A glutamate at the end of a helix marks this site on a DUF2007 domain-containing protein from an Armatimonadota bacterium, placing a negative charge beside a largely hydrophobic helical surface. The binder is a nanobody, numbered sequentially rather than by an antibody scheme.

Target: MEEDVCGQGENLVVVFRAPDEFTANIVRGLLVGEDIPVVIESRQVAMYDGALTMGEGFWGNLVVPEQYAAAAKEIIRVYQEKQPIEPDD

Starting nanobody: DVQLVESGGGVVQPGGSLRLSCVASGYPFFLFQFGWYRQAPGKEREKVAHITFLGRTTYADSAKGRFTISRDESKNTVYLQMNSLRPEDTAAYYCRAAHEGLGLDYWGQGTLVTVSS

Structure prediction before any mutation:
């Protein structure tokens, strides 16, 4: 995997809003593993805004070039379907 | 701790087939992409086949059309089906599991494949 994570001459689109750094890195790794150039736009929730901040999905954005957005969203959808589900095992 | 255990190696005649298995444990299997690598004596380790999270595969030129990598989520196992084996396929074969975002990169101990008359 190389550092060419920003798309070549295309608009960048948000495909996933990560609630925390760990989740951002999981999803980025899945996208990189599928050869999708991805950039994390970390948007740290300000500590001084703690009362409002910890809803969800706001640690940072994963952005990809527009031409990869559909593929990225499919990967993310499959990832979300496969997440451990407590009730069944 | 992630552990990768390869099996299925052995001695086979040219033109024969072998199926290698790599059983992974210690972390959620579905998060990994996997590869099979091989190293012949005196040579550098080379990638043979790779399979992604979604099951997309790629192969080295030397393996295309003869080898097939696959993954079985229900058995936490990655396979390498090797057909039409040639003496130049003789090597130790290693399973690799990786997830770049988490910095995970694990190797198995290897299984020996010998193709000879």

That glutamate, target Glu34, hydrogen-bonds to the binder's CDR2 loop through Thr52 and the backbone of Phe53 and Leu54. CDR1 meets target Tyr79 and Lys82, while CDR3 lies against target Phe22, Ile26 and Gly29. Every gain, loss and tie described here, like every structure, is computed rather than measured.

What does G55R/A98L/H99N do to the starting design?

Prediction: The mutant is far inferior by the score. Binder His99 in CDR3 originally rests on target Ile26 and Gly29 and hydrogen-bonds to the Ile26 backbone, whereas binder Gly55 and Ala98 make no lasting contact. The mutant cannot be placed reliably, and no single substitution can be blamed.

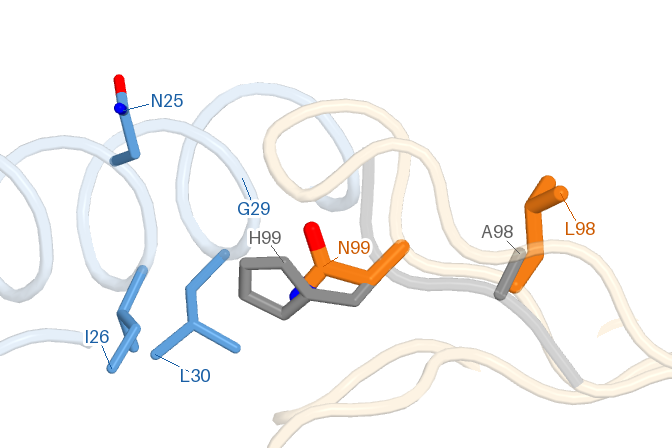
H99N and A98L near target Ile26 and Gly29, with old side chains gray, new ones orange and target residues blue. These views use one predicted model apiece and draw its polar contacts as dashes; only those that persist from model to model count as bonds in the text.

How does F30L/T52I/L54T fare?

Prediction: By the score it is far inferior to the start, with no dependable binding geometry. Isoleucine lacks the hydroxyl that binder Thr52 can offer target Glu34. The other substitutions shrink side chains that cover target Tyr79 and Lys82 (position 30) and Ile75 and Val78 (position 54), so all three may contribute.

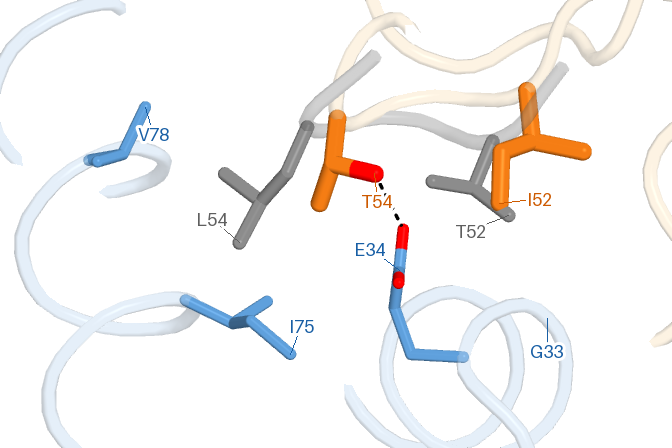
L54T and T52I beside target Glu34, Ile75 and Val78.

What happens with T52N alone?

Prediction: This mutant is far inferior, and its placement is uncertain. Binder Thr52 both presses against target Glu34 and hydrogen-bonds to it. Asparagine can also donate hydrogen bonds, so threonine's shape and reach probably matter as well as its polarity.

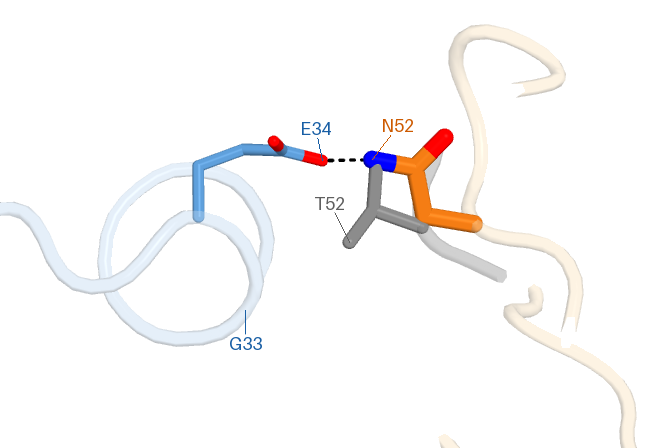
T52N beside target Gly33 and Glu34.

How does F30I/L54Y compare with the start?

Prediction: It is superior by the score and becomes the running best. Binder Tyr54 keeps leucine's contacts with target Glu34, Ile75 and Val78 and adds packing and a hydrogen bond with Glu74. Binder Ile30 retains target Lys82 but gives up Tyr79. Elsewhere, the binder's framework Glu73 gains a salt bridge to Lys82, and its Arg56 a hydrogen bond to the target Gly33 backbone. Either substitution could be responsible.

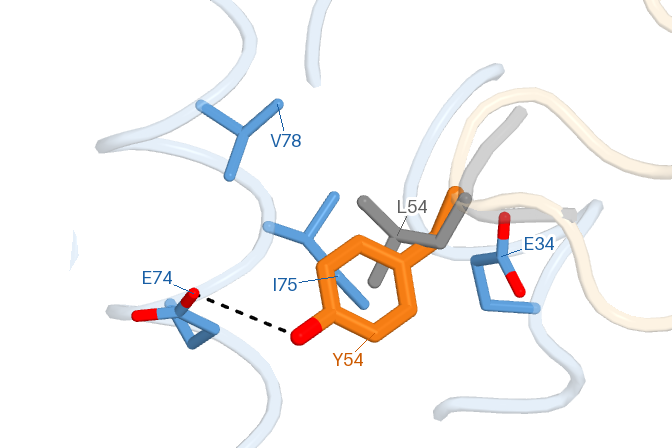
L54Y among target Glu34, Glu74, Ile75 and Val78.

What follows from Y27E/E100D?

Prediction: The score is essentially level, and neither substitution is kept. In CDR1, Glu27 loses tyrosine's faint contact with target Phe22. In CDR3, Asp100 only skims the target around Val32, much as Glu100 does. Both positions appear peripheral here.

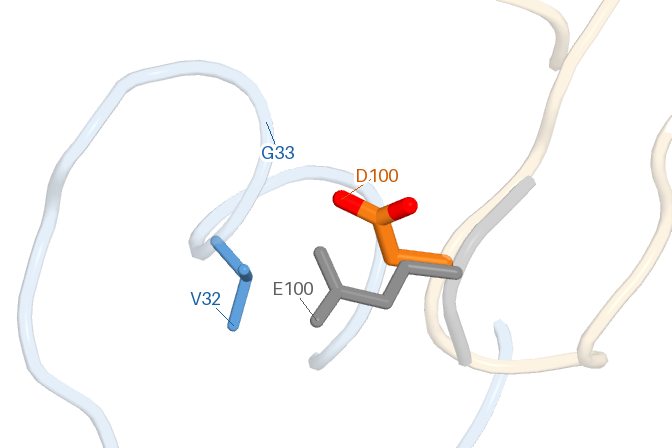
E100D near target Val32 and Gly33.

Where does F53L/R56Y/L102W stand?

Prediction: It is far inferior to the running best, and no trustworthy complex emerges. Binder Phe53 ordinarily sits among target Leu30, Ile75, Val78 and Tyr79, while Arg56 forms salt bridges with target Glu34 and Asp35, and Leu102 covers target Phe22, Asn25 and Ile26. The lost ring, lost charge or added bulk could each be at fault.

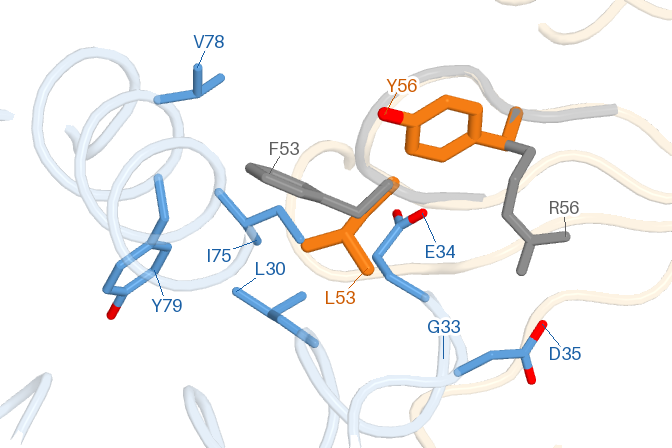
F53L and R56Y, overlaid on the earlier pose, with target Leu30, Glu34, Asp35 and Tyr79.

What is the effect of Y54A/L102V?

Prediction: The score rates this pair far inferior. Binder Ala54 preserves the backbone hydrogen bond to target Glu34 but loses all of tyrosine's packing and its bond to target Glu74. Binder Val102 still meets target Phe22 and Ile26 but misses Asn25. The shorter side chains probably leave too much surface uncovered.

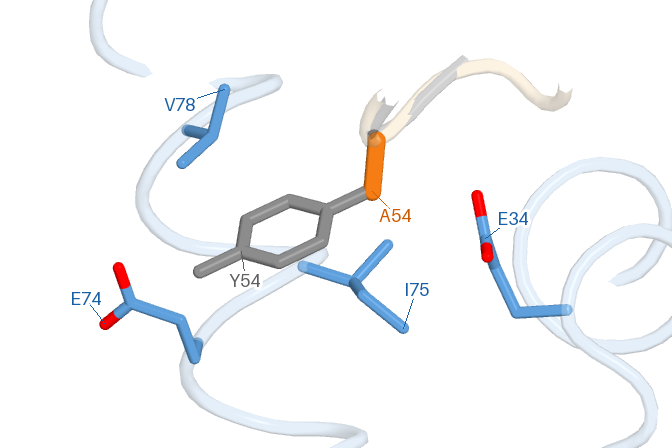
Y54A facing target Glu34, Glu74, Ile75 and Val78.

How does the design respond to F53W?

Prediction: The result is far inferior by the score, with no reliable docked arrangement. Tryptophan is still aromatic, which suggests that the space binder Phe53 occupies between target Leu30, Ile75, Val78 and Tyr79 cannot take a larger ring system.

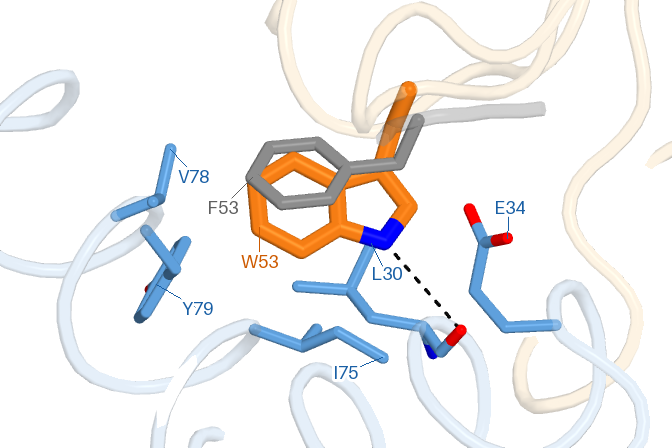
F53W among target Leu30, Ile75, Val78 and Tyr79.

What about L102Q in CDR3?

Prediction: Glutamine is inferior by the score, so leucine stays. Binder Gln102 remains against target Phe22 and Ile26 but loses Asn25. A polar amide is probably a poorer partner than leucine for those two hydrophobic side chains.

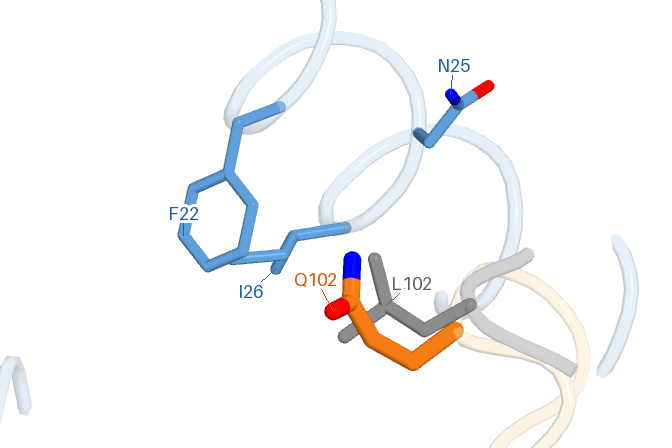
L102Q beside target Phe22, Asn25 and Ile26.

What does H99L/G101Y bring to the same loop?

Prediction: It gives a far inferior mutant whose position on the target is unresolved. Leucine cannot reproduce the hydrogen bond from binder His99 to the target Ile26 backbone. Tyrosine adds bulk where binder Gly101 grazes target Asn25, Arg28 and Gly29. Their effects cannot be separated.

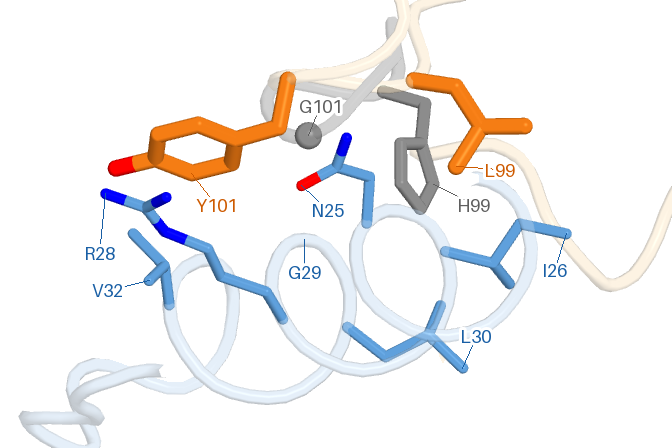
G101Y and H99L along target Asn25, Ile26, Arg28 and Gly29.

How does Y54M in CDR2 turn out?

Prediction: Methionine is superior by the score and joins the running best. Binder Met54 keeps the backbone bond to target Glu34 and the packing against Glu34, Ile75 and Val78, while letting go of Glu74. Tyrosine's extra hydrogen bond is therefore dispensable. A flexible nonpolar chain may fit more comfortably, though the contacts alone do not explain the gain.

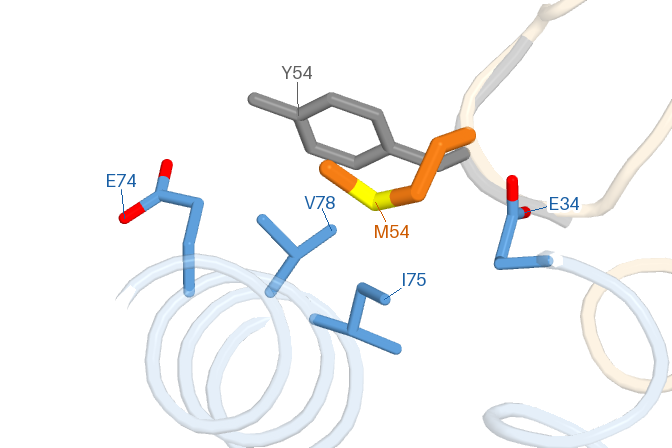
Y54M with target Glu34, Glu74, Ile75 and Val78.

What comes of F53N/G101S?

Prediction: By the score this mutant is far inferior, and it finds no convincing placement. Asparagine puts a small polar group where binder Phe53 covers the hydrophobic patch around target Leu30 and Ile75. That is a plausible cause, although serine at the lightly contacting binder position 101 may contribute.

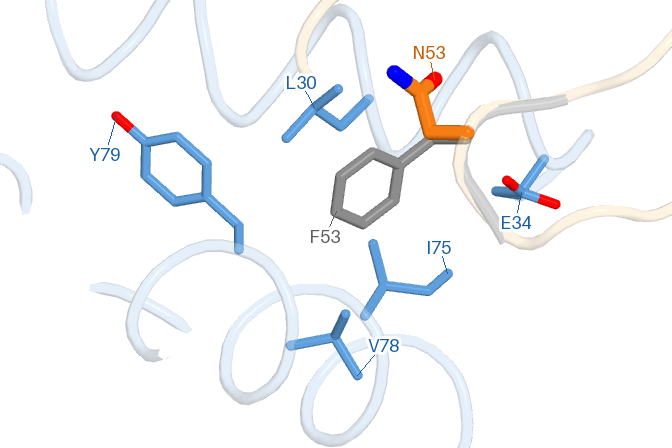
F53N, overlaid on the earlier pose, with target Leu30, Ile75, Val78 and Tyr79.

How does R56K/G101F measure up?

Prediction: It is inferior to the running best. Binder Phe101 lies across target Asn25, Arg28, Gly29 and Val32, covering more than glycine does. Binder Lys56 keeps the salt bridge to target Asp35 but loses arginine's links to Glu34 and the Gly33 backbone. Those losses may outweigh the new packing, or the ring itself may be unhelpful.

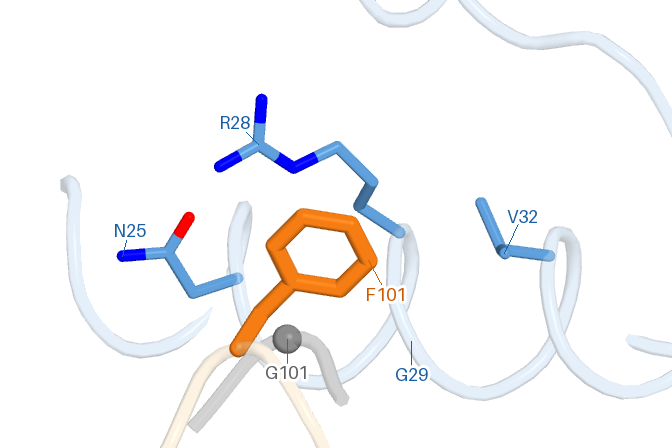
G101F against target Asn25, Arg28, Gly29 and Val32.

What happens with P28D/L31I/A98M?

Prediction: The score finds it superior, and all three substitutions carry forward. In CDR1, Asp28 brushes target Gln83, where proline makes no lasting contact, and Ile31 touches target Ile26 and Tyr79 more lightly than leucine. Met98 in CDR3, like alanine, has no regular target partner. Meanwhile binder Ile30 gains target Tyr79 and binder Phe53 gains target Lys82, so the benefit may come through repositioned neighbours.

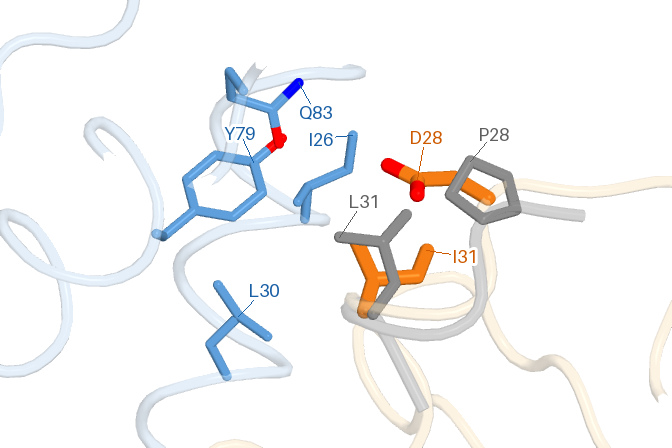
L31I and P28D near target Ile26, Leu30, Tyr79 and Gln83.

What does Y27F/D28Y/R56G do?

Prediction: This combination is inferior by the score and is set aside. Binder Tyr28 reaches target Pro84, while Phe27 and Gly56 lose what are by now only glancing contacts with target Phe22 and Glu34. Binder Ile31 settles onto target Ile26 and Tyr79 as binder Ile30 leaves Tyr79, a shift that may underlie the decline.

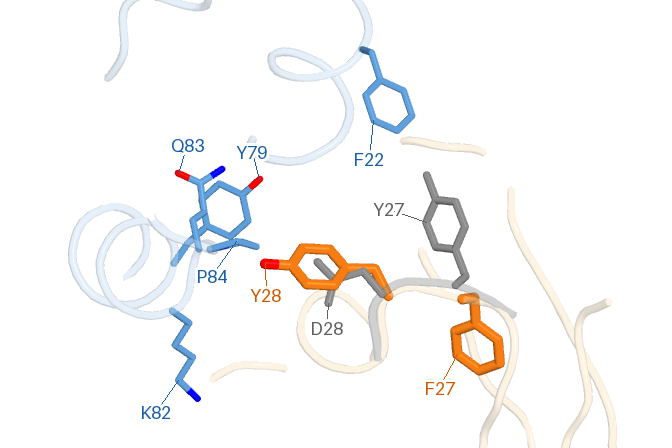
D28Y and Y27F with target Phe22, Tyr79, Gln83 and Pro84.

How does I31L fare on its own?

Prediction: Restoring leucine is far inferior by the score. Binder Leu31 contacts target Ile26 and Tyr79 more fully, but binder Ile30 loses Tyr79 and binder Leu102 loses target Asn25. This isolates the value of Ile31 in this background, perhaps because its shape lets other side chains seat well.

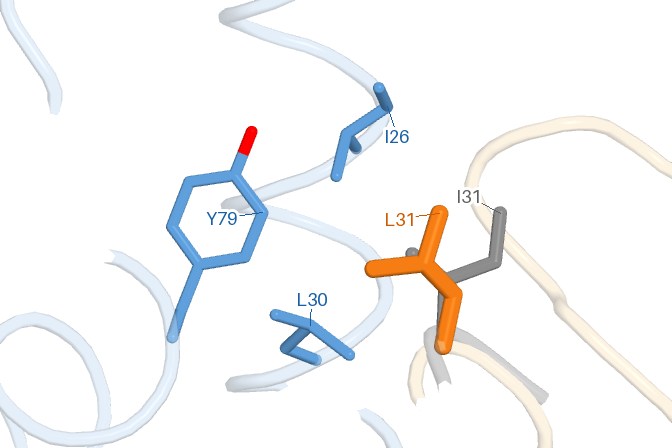
I31L beside target Ile26, Leu30 and Tyr79.

The best design overall carries P28D/F30I/L31I/L54M/A98M. It is far superior to the start by the score, and its interface is predicted with confidence.

Final nanobody: DVQLVESGGGVVQPGGSLRLSCVASGYDFIIFQFGWYRQAPGKEREKVAHITFMGRTTYADSAKGRFTISRDESKNTVYLQMNSLRPEDTAAYYCRAMHEGLGLDYWGQGTLVTVSS

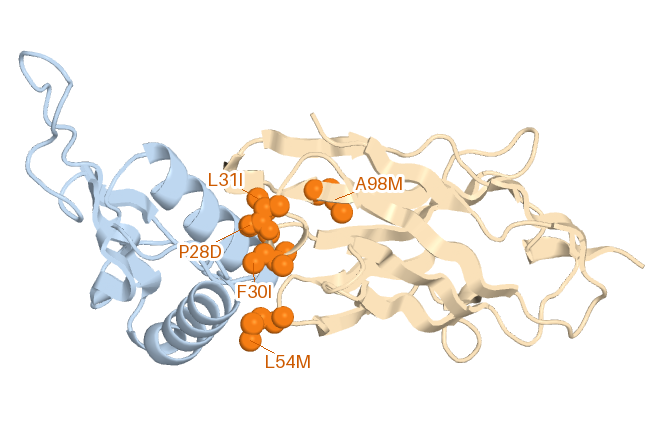
The final complex, with the target pale blue, the binder pale orange and side chains that differ from the start as orange spheres.

The predictions favor a binder that holds target Glu34 with Thr52 and the backbone of positions 53 and 54. Phenylalanine suits position 53, facing target Leu30, Ile75, Val78 and Tyr79, and flexible, nonpolar methionine suits 54. In CDR1, they favor isoleucine at 31, alongside an Ile30 that reaches target Tyr79 and Lys82, with the binder's Glu73 pairing with that lysine. In CDR3, they favor hydrophobic Leu102 against target Phe22 and Ile26. Keeping binder His99 and Arg56 also looks prudent, although neither is tested alone.

The changes to avoid are asparagine at binder position 52, a larger ring at 53, a polar amide at 102, leucine at 31, and shortening 54 and 102 together. Extra contact at one position does not ensure better predicted binding, so each substitution is best judged by what happens across the whole interface.